# Fitting a minibinder to an aphid zinc finger MYM-type protein

How do you cover a largely greasy, helical surface without stranding the polar and charged groups scattered across it? That is the problem at this site on zinc finger MYM-type protein 1-like from Aphis craccivora. Every structure and binding effect described here is computed, not measured.

The target, possibly a single domain: MSDTTKKCIESVSFFGLLNAIAVFVRESYLRMNKWETTSKFKFISVIGETRWWAKDRCVSKIFGSYNNPKDSLFVDIIQTLHEIYITDTFVPDVRFKAKTYIDALLKYETIVMSQIYLQMFASTTSLSLYLQTNGMDILRAYKMVKHTINTLENQSRNSEQVICVSDQFVCWANELF

The starting 63-residue, two-helix binder: QKKIRDFLKKISSFYEFFVEALRKIEKLIEEALKKRGDDDDDDEISIREYRRLFFRFFNEFIR

Predicted structure:
């Protein structure tokens, strides 16, 4: 297997986690009720339909925009899972699952991956939207693809920025707990 | 710090995969433009095909 396949496996694991949490909360009326009593915001949709823009929206709702976590659901999701974990009327298997999801969301690697996807989405969303436009100019599309390539190559060389933004996300989240 | 740098090297390979996919799309667009060099009434069909390939690629990549 190539190194590319390993990166795809890591990417699937990240979105797999987010989808598993969405399903976990949404499949139970009682667990959705915990969300509704914890957060003012609408909970995320299940992301089994896996178009790029749907994934962009999901990650953006949970983690905010790149270097701007304001109004994101991250803390509310952790708090909801924690309420499930500490509530004795949930069976032990459900409570253990909630704790497992909390631990996975709090892993630094999860947070770094979220910021990488947010950065990449910010770089690719205009291209994705333009390619959906009827009557698009193929020369403009060509130039946008070339620009997006250059932007992503620059981002890959500047991984220290992503680490800094991830640390700031952690600081923001810790202040709200 | 060293564990974080090792993780970032893996992420750098992730960027390279994404860029390589976009380069394939770039080449397809270049070839379409060369074929049309004089005049091409099939611009809408070519654009629709590249839109389809682009979204199929990104959906498969994320899957």
């Amino acid at each position: 297997m190539s190194d590319t396949t390993k990166k795809c496996i890591e990417s699937v694991s990240f979105f797999g986690l987010l989808n598993a949490i969405a399903v976990f909360v949404r499949e139970s009326y009682l667990r959705m009720n915990k969300w509704e009593t914890t957060s003012k915001f609408k909970f995320i949709s299940v992301i089994g339909e896996t178009r790029w823009w749907a994934k962009d929206r999901c990650v953006s709702k949970i983690f905010g925009s790149y270097n701007n976590p304001k109004d994101s659901l991250f803390v509310d999701i952790i708090q909801t899972l924690h309420e499930i974990y500490i509530t004795d009327t949930f069976v032990p298997d459900v409570r253990f699952k909630a704790k497992t999801y909390i631990d996975a969301l709090l892993k630094y690697e999860t947070i770094v991956m979220s910021q990488i996807y947010l950065q990449m989405f910010a770089s690719t969303t205009s291209l994705s939207l333009y390619l959906q436009t009827n009557g698009m100019d193929i020369l403009r599309a060509y130039k946008m693809v070339k620009h997006t390539i250059n932007t992503l190559e620059n981002q890959s060389r500047n991984s220290e920025q992503v680490i800094c933004v991830s640390d700031q996300f952690v600081c923001w989240a810790n202040e709200l707990f | 710090q060293k564990k974080i740098r090792d993780f970032l090297k893996k992420i750098s390979s992730f960027y390279e995969f994404f860029v390589e996919a976009l380069r394939k799309i770039e080449k397809l667009i270049e070839e379409a433009l060369k074929k049309r060099g004089d005049d091409d009434d099939d611009d809408e069909i070519s654009i629709r095909e590249y839109r389809r390939l682009f979204f199929r690629f990104f959906n498969e990549f994320i899957r």

Each mutant is compared with the template, meaning the best design so far. All changes are in the binder.

## The nonpolar side chains of both helices

Phe17Met + Tyr50Phe alters an aromatic residue in each helix. The starting design cannot be placed reliably on the target, so its contacts are unknown. The pair is predicted to be harmless but no improvement, and placement stays uncertain.

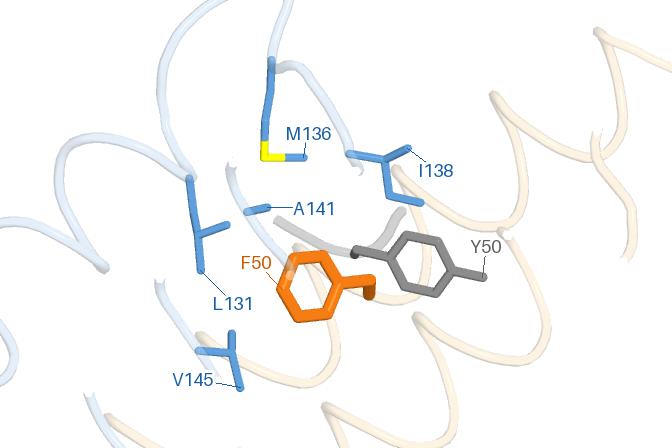
Tyr50Phe, with the old side chain gray, the new one orange, and target residues including Met136 and Ile138 blue. Each close-up shows one of several predicted models, with close polar atoms joined by dashes; the text counts only contacts that most of the models share.

Phe7Leu trades a ring early in helix 1 for a smaller, branched group. It comes out level with the template. Leu7 lies against target Tyr108 and Glu109, without an evident advantage.

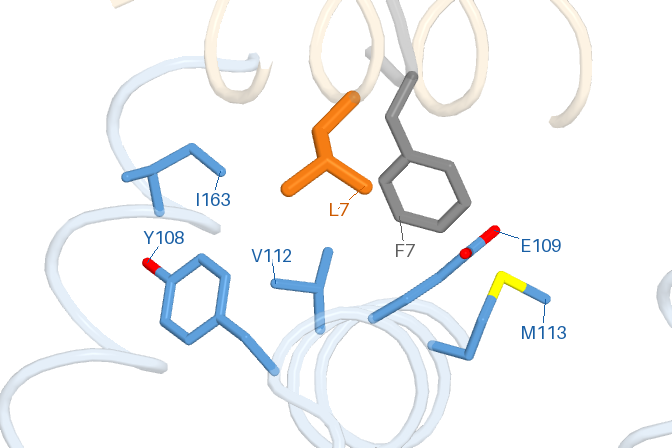
Phe7Leu beside target Tyr108, Glu109 and Val112.

Phe54Leu makes the same swap in helix 2. Predicted binding is about the same, and there is no dependable arrangement to interpret.

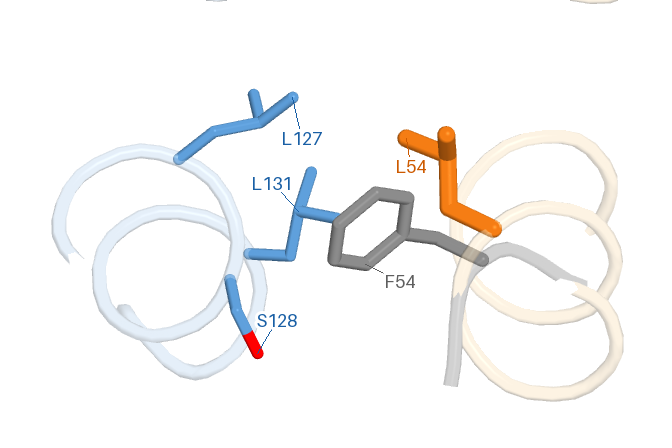
Phe54Leu with target Leu127, Ser128 and Leu131.

Leu22Val shortens a helix 1 side chain. It is expected neither to help nor to hurt, although Val22 meets target Thr148 and Ile149.

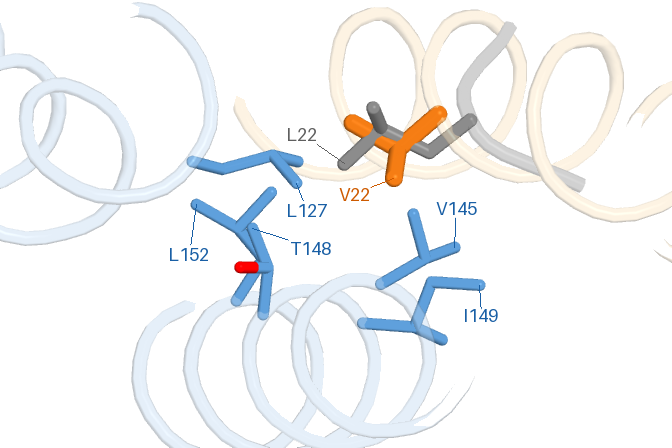
Leu22Val near target Thr148, Ile149 and Leu152.

Ile11Met replaces a branched side chain with a flexible one. The prediction hardly moves, and the binding mode remains unresolved. The starting design is still the template.

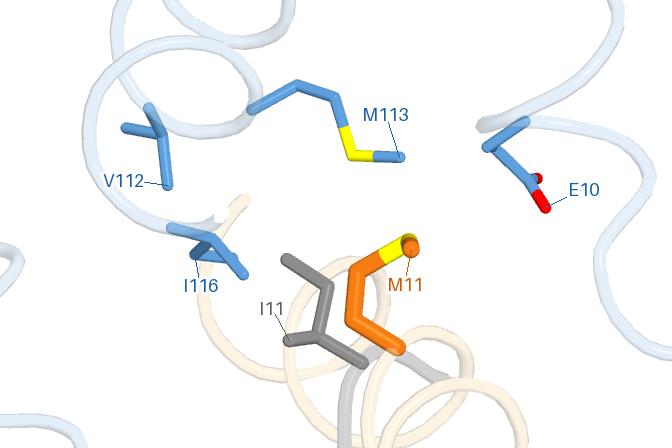
Ile11Met with target Val112, Met113 and Ile116.

## Around target Ser128 and the polar margins

Lys3Ser + Phe54Tyr removes a charge from the N-terminal loop and adds a hydroxyl in helix 2. This mutant comes out ahead in the prediction and becomes the template. Tyr54 rests on target Leu127, Ser128 and Leu131 and hydrogen-bonds to Ser128, while Ser3 makes no lasting contact. A bond that neither the Phe nor the Leu side chain can form may help position the helix, but the two changes are not separated.

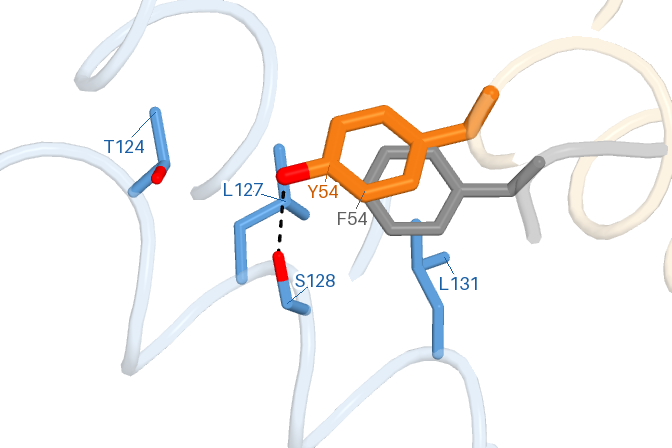
Phe54Tyr among target Thr124, Leu127, Ser128 and Leu131.

Arg23Ile replaces a residue that leans on target Ile149 and forms a salt bridge with Glu153. It is predicted to bind worse. The binder loses its defined placement, plausibly because isoleucine offers hydrocarbon without arginine's reach or charge.

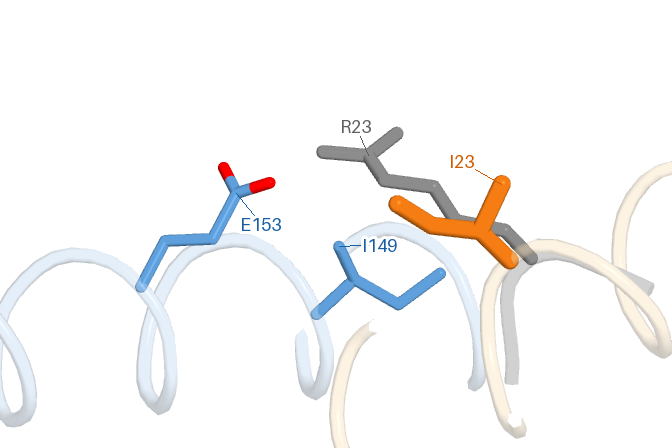
Arg23Ile beside target Ile149 and Glu153.

Ser3Ala + Ser12Val removes two hydroxyls. Ser3 has no steady partner, whereas Ser12 hydrogen-bonds to the backbone of target Ser156. The pair is expected to hurt. Val12 only grazes target Ser156 and Ser159, and packing shifts elsewhere. The missing hydrogen bond is the likelier cause, though Ala3 may contribute.

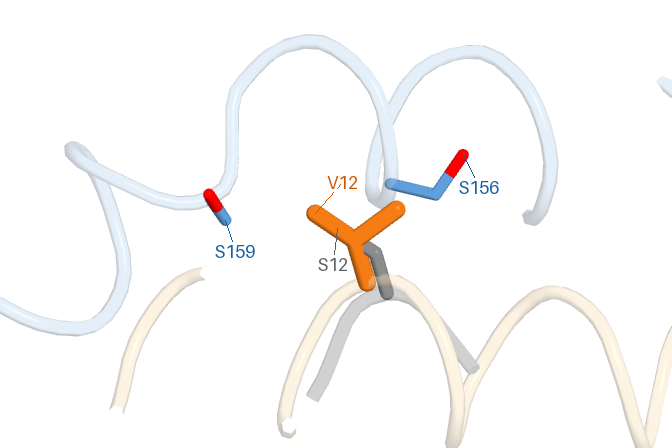
Ser12Val with target Ser156 and Ser159.

Asn59Val changes a helix 2 residue that just brushes target Trp52. It comes out behind in the prediction, with no reliable docking. So slight a contact does not explain the loss, although valine's modest helix propensity could matter.

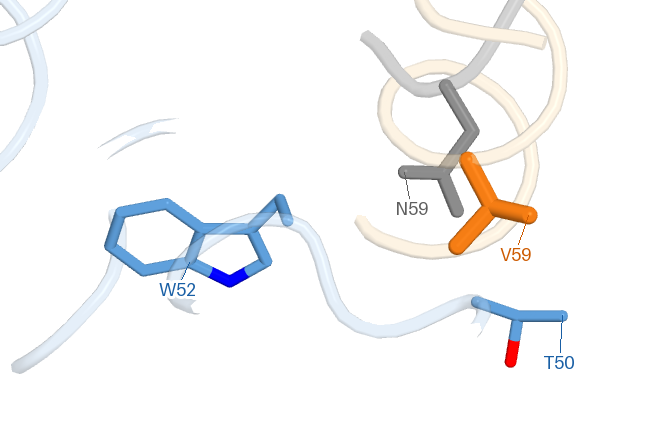
Asn59Val near target Thr50 and Trp52.

In Val19Tyr + Glu26Gly, the old valine sits on target Leu152 and Glu153, and the glutamate lies along target Tyr142, Lys146 and Ile149. The combination is predicted to be harmful, and placement becomes uncertain. Tyrosine may crowd its site, while glycine gives up packing and may loosen the helix. Either could be responsible.

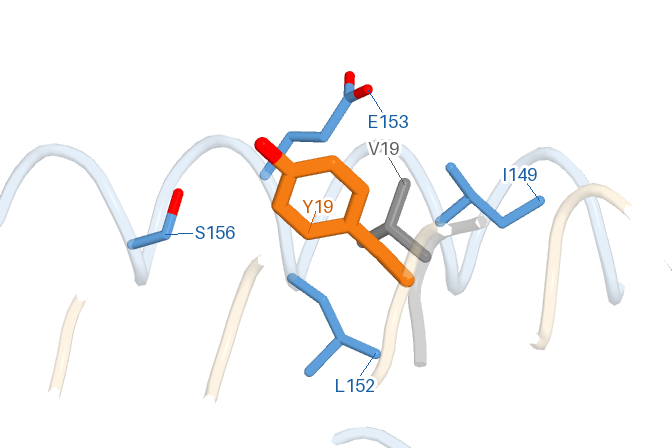
Val19Tyr among target Ile149, Leu152, Glu153 and Ser156.

## The target's Met136 loop

Ile47Met changes a helix 2 residue that contacts target Met136. The mutant is predicted to bind better and is carried forward. Met47 keeps that partner and reaches target Ile138 and Ala141, suggesting that a longer, flexible chain suits this nonpolar patch. Binder Leu33 also gains target Ile138, while binder Tyr50, Phe55 and Phe58 lose some packing.

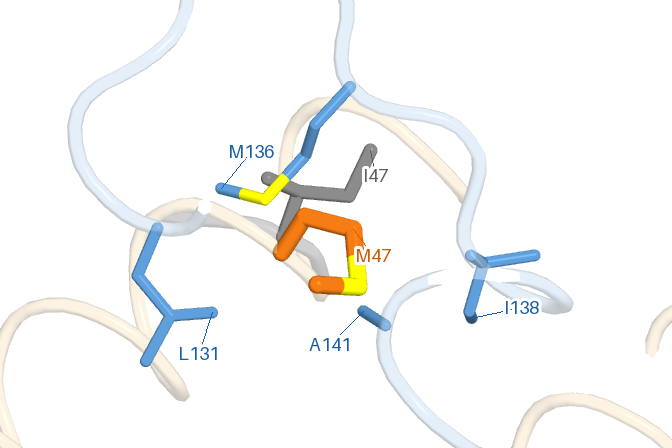
Ile47Met with target Leu131, Met136, Ile138 and Ala141.

## Along binder helix 1

Phe17Ala removes a ring with no persistent target contact. It is predicted to be helpful and joins the template. Ala17 has no steady partner either, so direct contacts do not explain the gain. Binder Phe14 now meets target Met120, while binder Leu22 and Phe61 lose some packing. Helix-friendly alanine may let the binder settle differently; Met17 showed no benefit, but in another background.

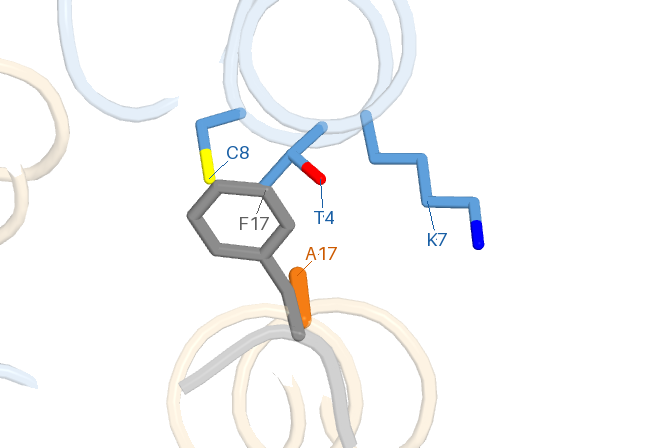
Phe17Ala with target Thr4, Lys7 and Cys8.

Leu8Glu + Phe18Leu alters two packed residues: Leu8 lies on target Ser159, Glu160 and Ile163, and Phe18 on target Met120, Thr124 and Leu152. Together they are expected to help, and both are kept. Glu8 merely skims the old partners, and Leu18 retains target Met120 and Leu152. Binder Lys10 gains target Met113. Binder Tyr15 now touches target Gln119 and trades packing on target Ile116 for a hydrogen bond to its backbone. The benefit may come from reseating the helix, and neither change can be credited alone.

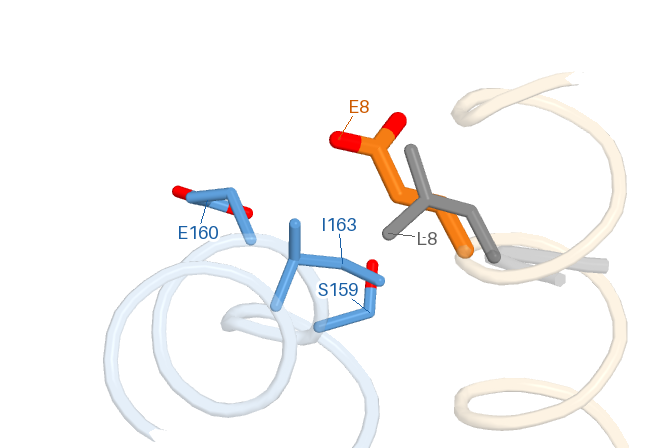
Leu8Glu beside target Ser159, Glu160 and Ile163.

## The aromatic patches at target Tyr108 and Trp52

Phe7His + Phe55His makes two rings smaller and more polar. Phe7 contacts target Tyr108, Glu109 and Val112, and Phe55 contacts target Trp52, Ser128 and Gln132. The mutant comes out far behind in the prediction. His7 exchanges target Val112 for Ile163, and His55 loses target Ser128 while hydrogen-bonding to Trp52. That bond probably cannot repay the cost of burying polar rings, though each position's share is unknown.

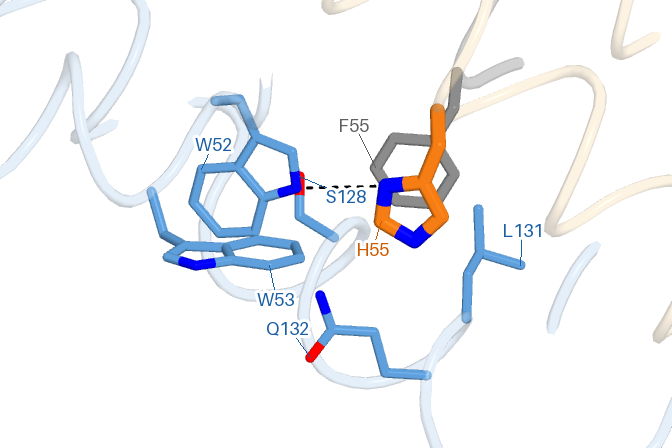
Phe55His among target Trp52, Ser128, Leu131 and Gln132.

Ile62Val trims a residue nestled among target Phe15, Trp52, Lys55, Tyr117, Met120 and Phe121. It is predicted to bind worse. Val62 keeps the backbone hydrogen bond to target Lys55 but no longer reaches Trp52 or Met120, which suggests an underfilled pocket.

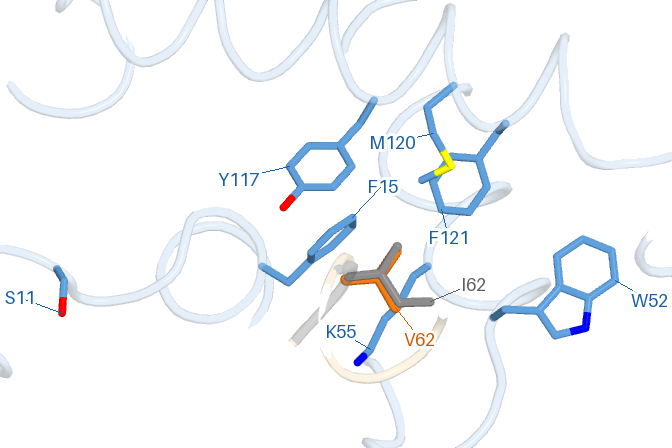
Ile62Val with target Phe15, Trp52, Tyr117, Met120 and Phe121.

Tyr50Phe + Arg63Gln changes two residues in light contact, Tyr50 with target Ile138 and Arg63 with target Phe15 and Lys55. The pair is predicted to be harmless, and the template stays. Phe50 sits more firmly on target Ile138 and Gln63 remains peripheral. Small losses at binder Phe61 and Ile62 may offset the added packing.

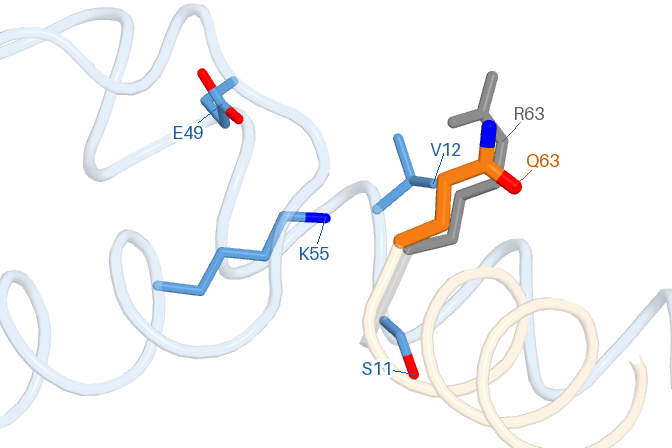
Arg63Gln near target Ser11, Val12, Glu49 and Lys55.

Phe58Trp enlarges a ring held between target Trp52, Met120, Phe121 and Thr124. It is expected to hurt badly. Trp58 keeps only Phe121 and Thr124 of those partners. Binder Phe14 also leaves target Tyr117 and Met120, and binder Glu8 approaches the like-charged target Glu160. The indole seems too bulky, disturbing the neighboring helix as well.

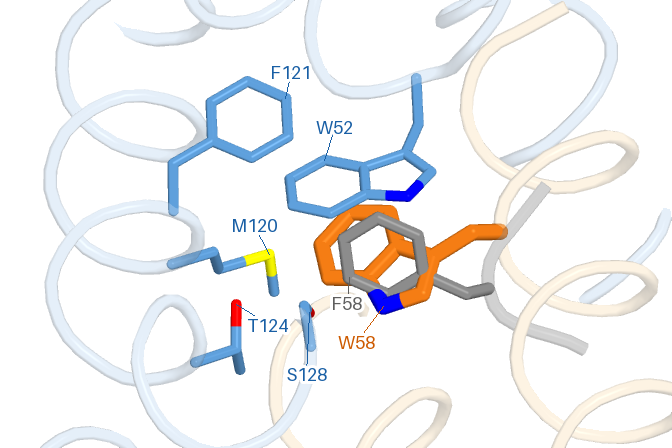
Phe58Trp among target Trp52, Met120, Phe121 and Thr124.

## The interface as a whole

The best design carries Lys3Ser + Leu8Glu + Phe17Ala + Phe18Leu + Ile47Met + Phe54Tyr. It is predicted to bind far better than the start, with a confidently modelled interface.

Its sequence: QKSIRDFEKKISSFYEALVEALRKIEKLIEEALKKRGDDDDDDEISMREYRRLYFRFFNEFIR

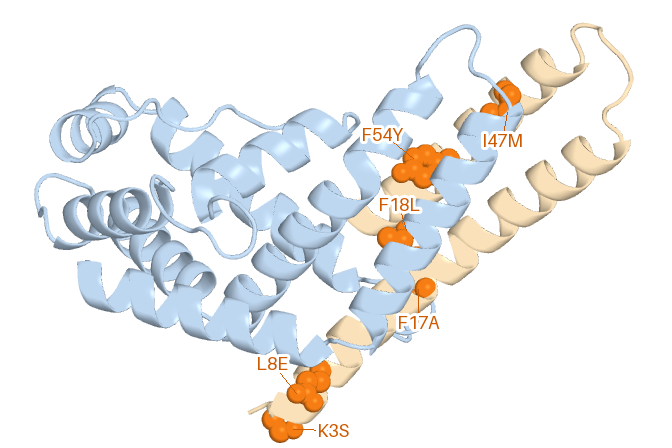
The final complex, with the target pale blue, the binder pale orange, and side chains that differ from the start as orange spheres.

The predictions favor closely fitted nonpolar side chains around target Trp52, Met120 and Phe121, especially binder Phe58 and Ile62. Binder Phe7, Ile11, Phe14, Tyr15, Leu18 and Phe55 extend that surface, and flexible Met47 suits the target's Met136 patch. Binder position 17 does well with a small residue.

They also favor polar groups with specific partners: binder Tyr54 with target Ser128, binder Ser12 with the target Ser156 backbone, and binder Arg23 with target Glu153.

In the binder, the predictions argue against enlarging Phe58, shortening Ile62, or putting isoleucine at 23 or valine at 59. Less specifically, because the changes come in pairs, they disfavor histidines at 7 and 55, valine at 12, and a bulky residue at 19 combined with glycine at 26.